The target is Putative domain 1, from Alphaproteobacteria.

Target sequence: MTDAPEEDGRTRAAHQFIAALPHCRALSMRVERLGEGEAEISMPWAEDLVGDPRTGVIHGGVISTLMDTTGGAAVLSHETGALATATMDLRIDYMRGATPHHRITARATCFHVTRAVAFVRAEAFDEDAERGPVAVANGAFTLERGA

Starting minibinder: SYEVEYARLPARSADEALAQARRIARELSGEDDVSEVVIANNPGYAMASLRAGRVRVFLYYDRPAGIAHFIILR

Predicted complex (target, then binder):
Amino acid sequence: MTDAPEEDGRTRAAHQFIAALPHCRALSMRVERLGEGEAEISMPWAEDLVGDPRTGVIHGGVISTLMDTTGGAAVLSHETGALATATMDLRIDYMRGATPHHRITARATCFHVTRAVAFVRAEAFDEDAERGPVAVANGAFTLERGA
Amino acid sequence: SYEVEYARLPARSADEALAQARRIARELSGEDDVSEVVIANNPGYAMASLRAGRVRVFLYYDRPAGIAHFIILR
């Protein structure tokens, strides 16, 4: 019952802040987990995000936006001391369309940090875990430290 | 680890929101020196990141709503 109030509080605070941001609000993003260079953010399916009306599959640009946001969150949750980050490069390989009406989740890990750059791995998945990821990504993000 | 807190305050301008962020950073850290990066400043909103000591404050100012949103790490 009281096994992780600190992490729950972090996730709750991050969700409240992210929900105010325009692109995160537009996609109804929800922070599922945040901490120690990791982030997990999800979003619902929505008809107006569909890229292929024949199948109901979400546009790849939406998946990339979710993965990029999640990667940035992972970087900022890392103990780098950075004040700000921006995407330098994010290479996304799309494996399949996300199943319509499923919630889509991106998970990102900041796995290596230099003075100026953070390296991130990410994946996106829906509720069909058995079908494997919707997309996977590797990227680099700038670090601005202020001092 | 560190604490994370969300707060919001009314603000009449981006300058007022930034002043609020600086005050939060100073009061929570006990330090006068604040490092600050303005991430965005456009007609719809402003965003900034601030640090004083171990305290980090991220600001999103929603200009139409007149509300400053803060996430605070300390």
């Amino acid at each position: 019952m009281t096994d992780a109030p600190e992490e729950d509080g972090r996730t709750r605070a991050a969700h409240q802040f992210i929900a105010a941001l325009p692109h995160c609000r537009a996609l109804s993003m929800r922070v599922e987990r945040l901490g120690e260079g990791e982030a997990e953010i999800s979003m619902p399916w929505a008809e107006d995000l569909v890229g292929d009306p024949r199948t109901g599959v979400i546009h790849g640009g939406v998946i990339s936006t979710l993965m990029d946001t999640t990667g940035g969150a992972a970087v900022l949750s890392h103990e780098t001391g950075a004040l700000a980050t921006a995407t330098m490069d994010l290479r996304i390989d799309y494996m399949r369309g996300a199943t319509p009406h499923h919630r889509i989740t991106a998970r990102a890990t900041c796995f290596h940090v230099t003075r100026a750059v953070a390296f991130v791995r990410a994946e996106a998945f829906d509720e069909d875990a058995e079908r494997g990821p919707v997309a996977v990504a590797n990227g680099a993000f700038t670090l601005e430290r202020g001092a | 680890s560190y604490e994370v807190e969300y707060a919001r305050l009314p603000a009449r301008s981006a300058d007022e929101a930034l002043a609020q962020a600086r005050r939060i950073a100073r009061e929570l850290s006990g330090e006068d020196d604040v490092s600050e990066v303005v991430i965005a400043n456009n007609p719809g909103y402003a965003m900034a990141s601030l640090r004083a000591g171990r305290v980090r404050v991220f600001l999103y100012y929603d200009r139409p709503a007149g509300i400053a949103h803060f996430i605070i790490l300390r």

All structures and binding changes described here were predicted by a model, not measured.

The first round swapped R to K at position 51, on the binder's third strand, where arginine hydrogen-bonded to the backbone of target G81 and lay against L83. The predicted effect was a probable wash, and the start remained the working design. Lysine kept the L83 contact without the hydrogen bond, suggesting that this bond contributed little.

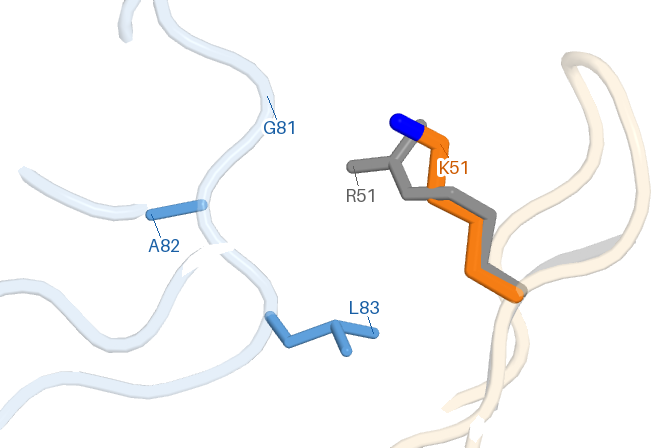
R to K at position 51, with the old side chain gray, the new one orange, and target G81, A82 and L83 blue. Dashes in these pictures mark polar contacts in a single prediction; some don't hold up in repeat predictions, and the text doesn't count them.

Round two paired Y to Q at position 6, on the first strand, with I to L at position 71, on the fifth. The tyrosine had touched A13, Q16 and F17 of a target helix, and the isoleucine A14 and F17. The model predicted a far worse binder, and the pair was dropped. The variant could not be placed reliably, so contacts offered no explanation.

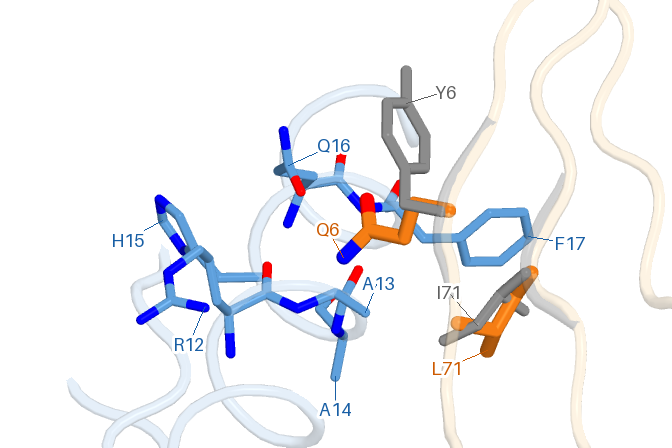
Y to Q at position 6 and I to L at position 71, laid onto the earlier pose beside target A13, A14, Q16 and F17.

Round three tried I to L at position 71 alone, opposite target A14 and F17. Predicted binding was, tentatively, much improved, and this became the working design. Leucine also reached target A13, and binder F58 gained target F17, although binder R56 lost its bond to target L76. Leucine's shape probably fitted the helix better, which implicated the glutamine in the previous round.

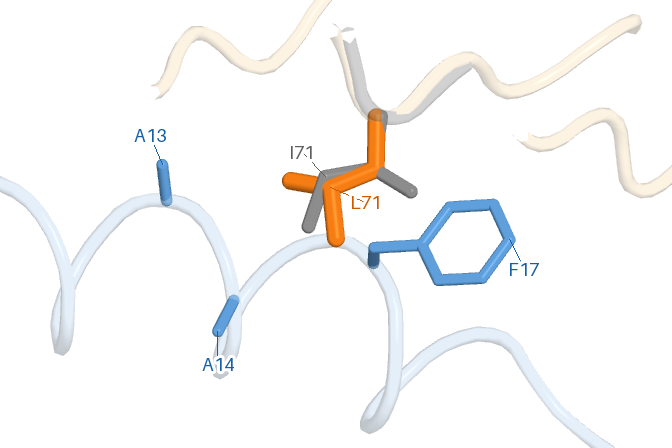
I to L at position 71, with target A13, A14 and F17.

Next came Y to L at position 60, on the fourth strand, where the ring covered target F17, A20, L21 and P22. This was computed as a probable wash and was not kept. Leucine held all but P22, and binder R56 regained its bond to target L76. A smaller hydrophobic side chain apparently sufficed.

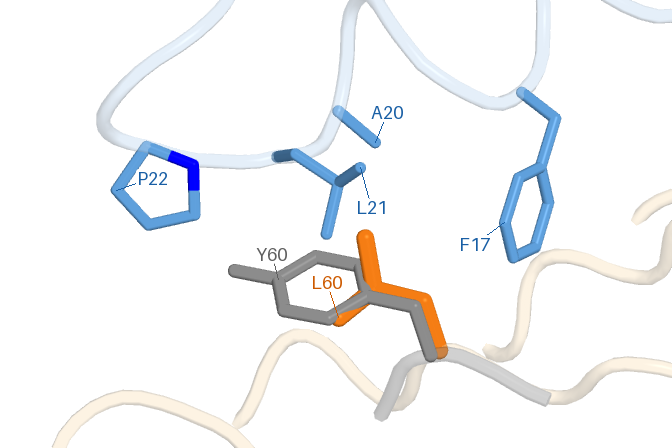
Y to L at position 60, with target F17, A20, L21 and P22.

Round five swapped V to N at position 37, on the second strand, where valine rested on target L83 and E144. The result was a far worse binder in the model, so valine stayed. Asparagine hydrogen-bonded to E144 but left L83, while binder I39 lost target A84, and binder S49 and R56 lost bonds to the target backbone. A polar group here seems to have loosened the surrounding patch.

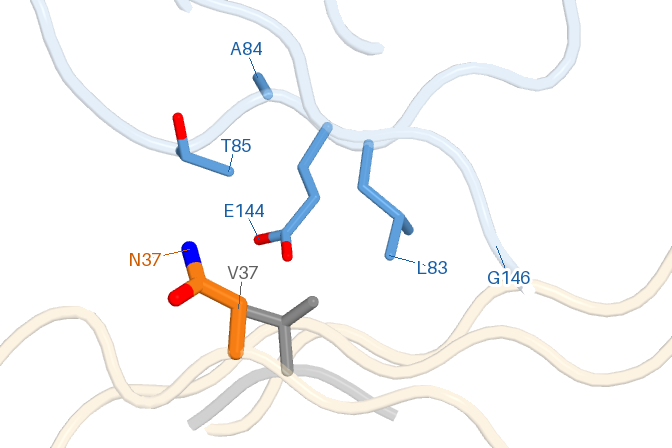
V to N at position 37, with target L83, A84 and E144.

Round six put Y to E at position 6, removing the ring that lay across target A13, Q16 and F17. Binding was tentatively predicted to be much reduced, and the swap was discarded. Glutamate still met A13 and Q16 but missed F17. Taken with the glutamine variant, this suggested that the site needed tyrosine's broad aromatic surface.

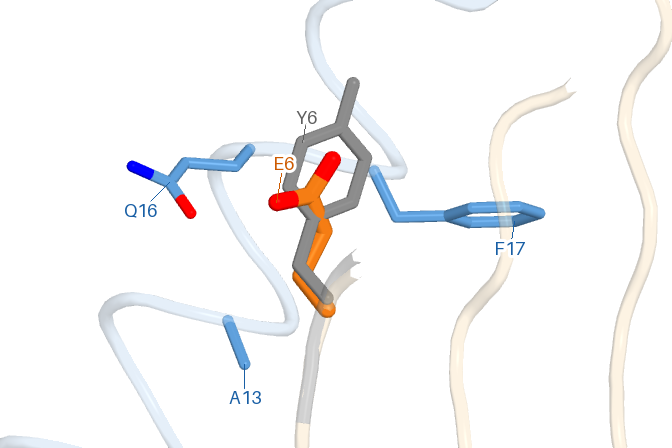
Y to E at position 6, with target A13, Q16 and F17.

Round seven tried V to I at position 37, against target L83 and E144. The prediction was a probable improvement, and isoleucine entered the working design. It kept those contacts and added target G146, while binder R56 recovered its bond to target L76 and settled against G81. The extra carbon plausibly filled spare room while keeping the site hydrophobic.

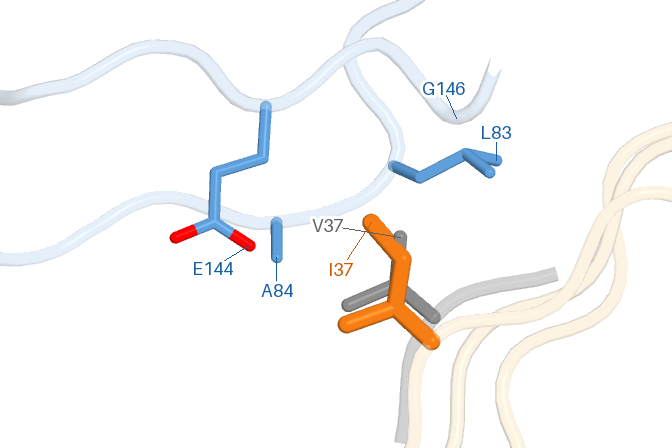
V to I at position 37, with target L83, E144 and G146.

Round eight combined I to V at position 37, facing target L83, E144 and G146, with Y to F at position 45, on the third strand beside target P22. This gave a worse predicted binder, and neither swap was kept. Phenylalanine still touched P22, but valine held only L83, and binder R56 lost its packing against target G81 and L83. Given round seven, the shorter residue at 37 was the likelier cause.

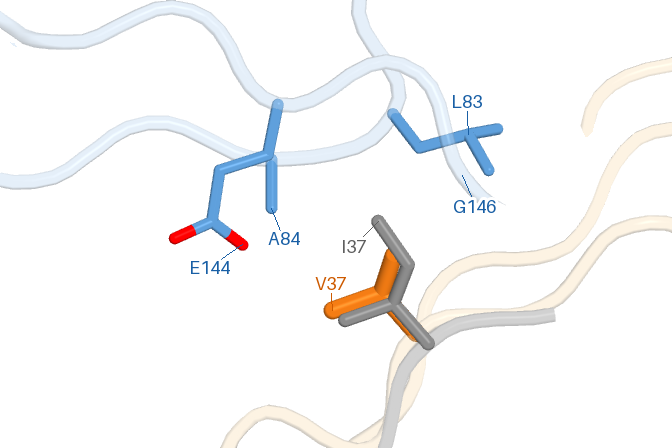
I to V at position 37, with target L83, E144 and G146.

Round nine brought Y to L at position 2, in the binder's opening loop, and L to V at position 50, on the third strand. The tyrosine leaned on target R10, and L50 only grazed target L83. Modelled binding improved, tentatively, and both swaps joined the working design. Binder L2 made backbone hydrogen bonds to target R10 and E36 and nestled against both and S77, while V50 remained marginal. Binder V4 lost target A13, and binder E3 approached the like-charged target E6. A better-seated loop may have outweighed those costs, though neither swap was tested alone.

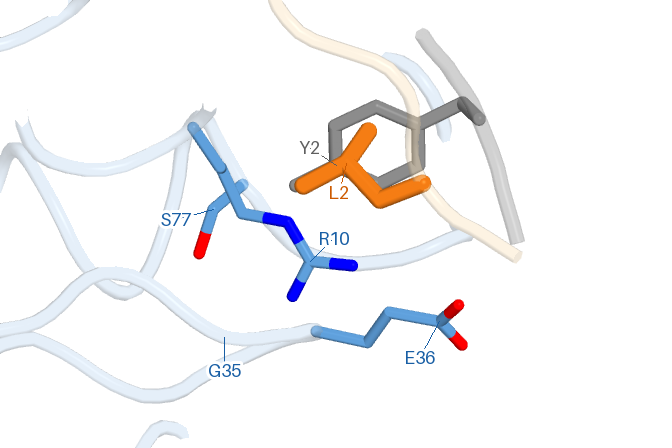
Y to L at position 2, with target R10, E36 and S77.

Round ten swapped S to Y at position 35, on the second strand by target G146, and H to K at position 69, on the fifth against target F17 and A20. The model indicated a probable impairment, and both were set aside. Tyrosine added target A147, but lysine lost F17, and binder I37 and I39 came away from target G146 and A84, respectively. Either added bulk or the lost ring contact could have been responsible.

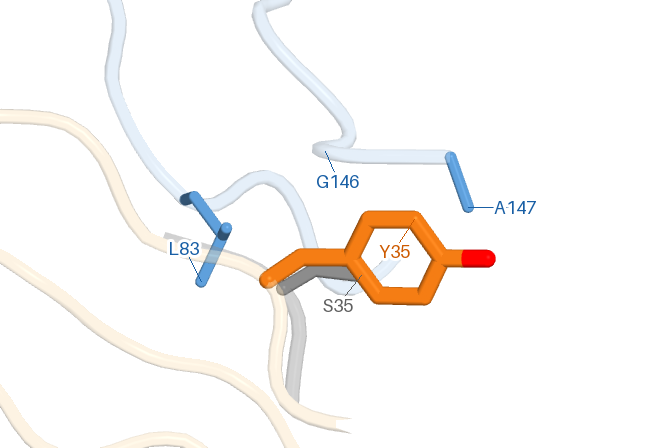
S to Y at position 35, with target L83, G146 and A147.

Round eleven tried F to E at position 58, on the fourth strand, where the ring bridged target F17, L76 and L83. It made a far worse binder by prediction and was rejected. No dependable pose emerged, but burying a charge among those hydrophobic residues would presumably be costly.

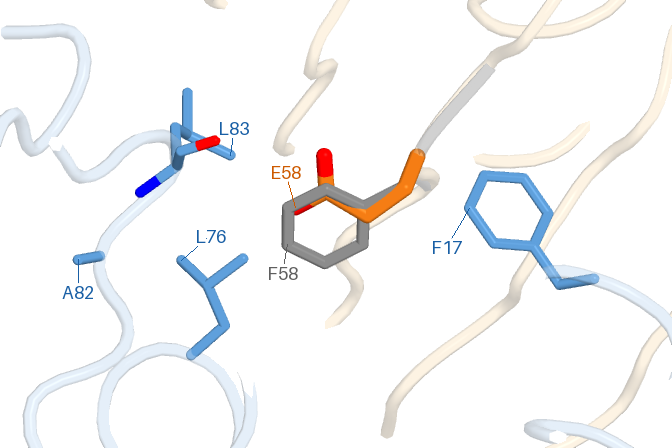
F to E at position 58, laid onto the earlier pose beside target F17, L76 and L83.

Then came S to M at position 49, on the third strand, where serine touched target L83 and hydrogen-bonded to its backbone. Computed binding was, tentatively, much reduced, so serine stayed. Methionine reached target L76 as well as L83, but the hydrogen bond disappeared and binder F58 lost target L83. The added hydrophobic contact apparently could not make up for those losses.

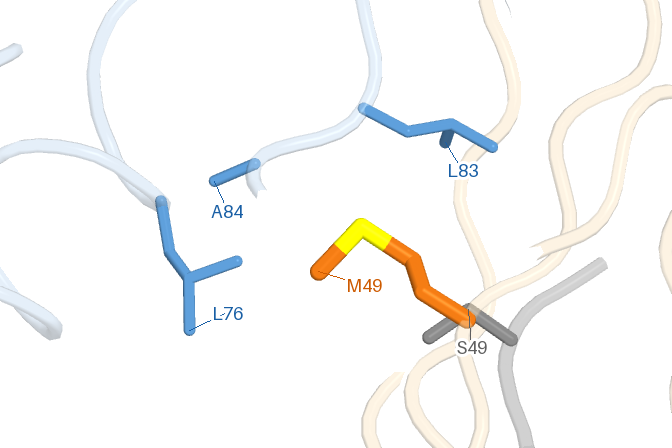
S to M at position 49, with target L76, L83 and A84.

Round thirteen swapped R to M at position 56, on the fourth strand. Arginine had hydrogen-bonded to the backbone of target L76 and A82 and lain along G81 and L83. The model pointed to a probable impairment, a large one, and arginine was retained. Methionine kept only L83, and binder L2 lost packing against target R10 and E36. The likely problem was that methionine's side chain cannot donate hydrogen bonds.

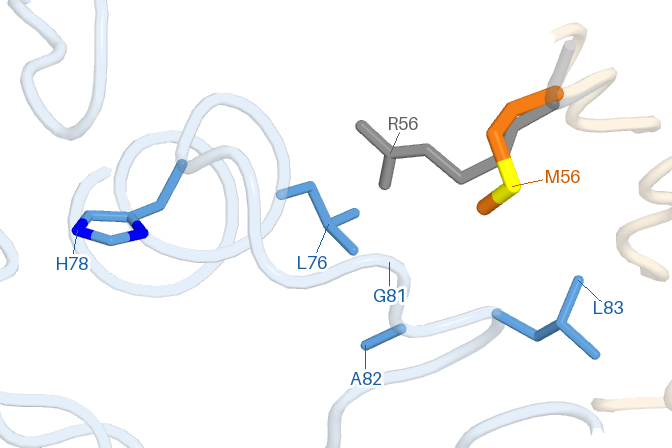
R to M at position 56, with target L76, G81, A82 and L83.

Round fourteen tried S to Y at position 49, again replacing the serine bonded to the backbone of target L83. The prediction was a far worse binder, leaving the working design unchanged. Tyrosine touched L83 without that bond, while binder I39 lost target A84 and binder R51 lost target L83. Like methionine, it was probably too large for a site so close to the target's main chain.

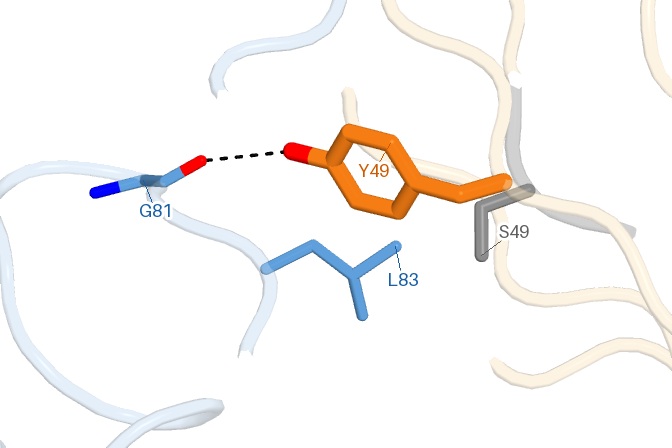
S to Y at position 49, with target G81 and L83.

Round fifteen put F to D at position 58, amid target F17, L76 and L83. Expected binding was, tentatively, sharply reduced, and phenylalanine stayed. As with glutamate, the model found no trustworthy placement, consistent with a nonpolar patch that tolerates acids poorly.

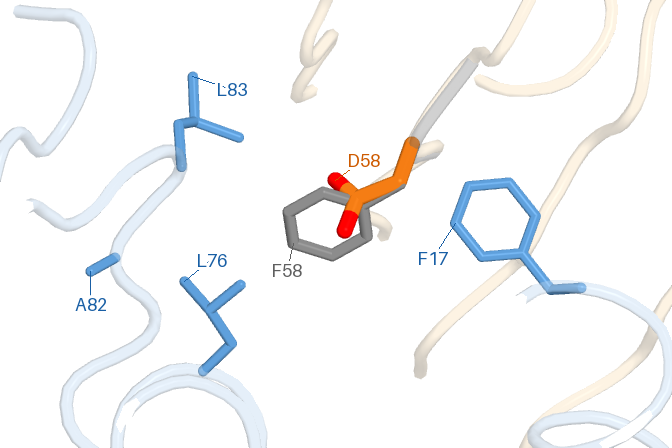
F to D at position 58, laid onto the earlier pose beside target F17, L76 and L83.

Round sixteen swapped R to P at position 56, replacing the arginine bonded to target L76 and A82. A large impairment was probable by the model's estimate, and the swap was dropped. Proline merely brushed target L83. It gave up the same hydrogen bonds as methionine and may also have distorted the strand.

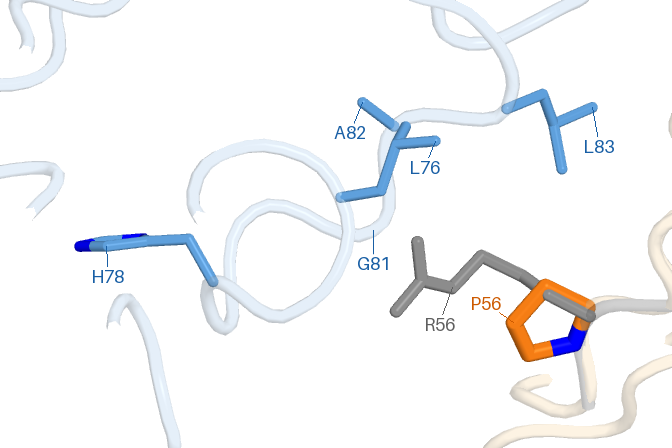
R to P at position 56, with target L76, G81, A82 and L83.

Round seventeen combined L to I at position 59, on the fourth strand and scarcely touching target F17, with L to W at position 71, seated against target A13, A14 and F17. The pair made a far worse predicted binder and was not kept. The pose was too uncertain to read. Tryptophan crowding the helix seemed the likelier cause, but the swaps were not separated.

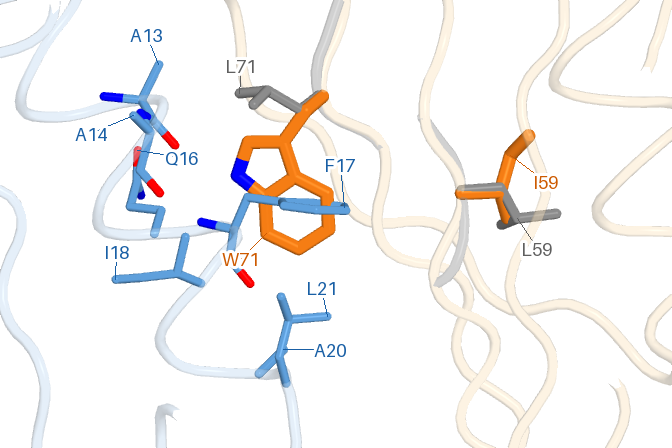
L to I at position 59 and L to W at position 71, laid onto the earlier pose beside target A13, A14 and F17.

The best design overall was that of round nine, which had a confidently modelled interface and was predicted to bind far better than the start. It carried Y to L at position 2, V to I at position 37, L to V at position 50 and I to L at position 71.

Final sequence: SLEVEYARLPARSADEALAQARRIARELSGEDDVSEIVIANNPGYAMASVRAGRVRVFLYYDRPAGIAHFLILR

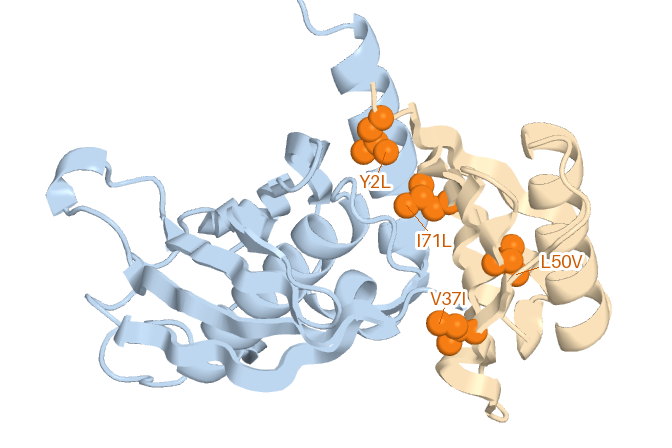
The final complex, with the target pale blue, the binder pale orange, and side chains that differ from the start as orange spheres.

Against this target, the predictions favored well-fitted hydrophobic side chains around its F17, L76 and L83. On the binder, that meant leucine at 71 and tyrosine at 6 against the helix, phenylalanine at 58 bridging the nonpolar patch, and isoleucine at 37 beside target L83. They also favored hydrogen bonds to the target backbone, from a small serine at 49 and a long arginine at 56. Leucine at 2 was preferred too, though tested only alongside valine at 50, while lysine at 51 and leucine at 60 made little difference. The predictions argued against acids at 58, glutamate or glutamine at 6, asparagine at 37, bulk at 49, loss of the hydrogen-bond donor at 56 and, less certainly, tryptophan at 71.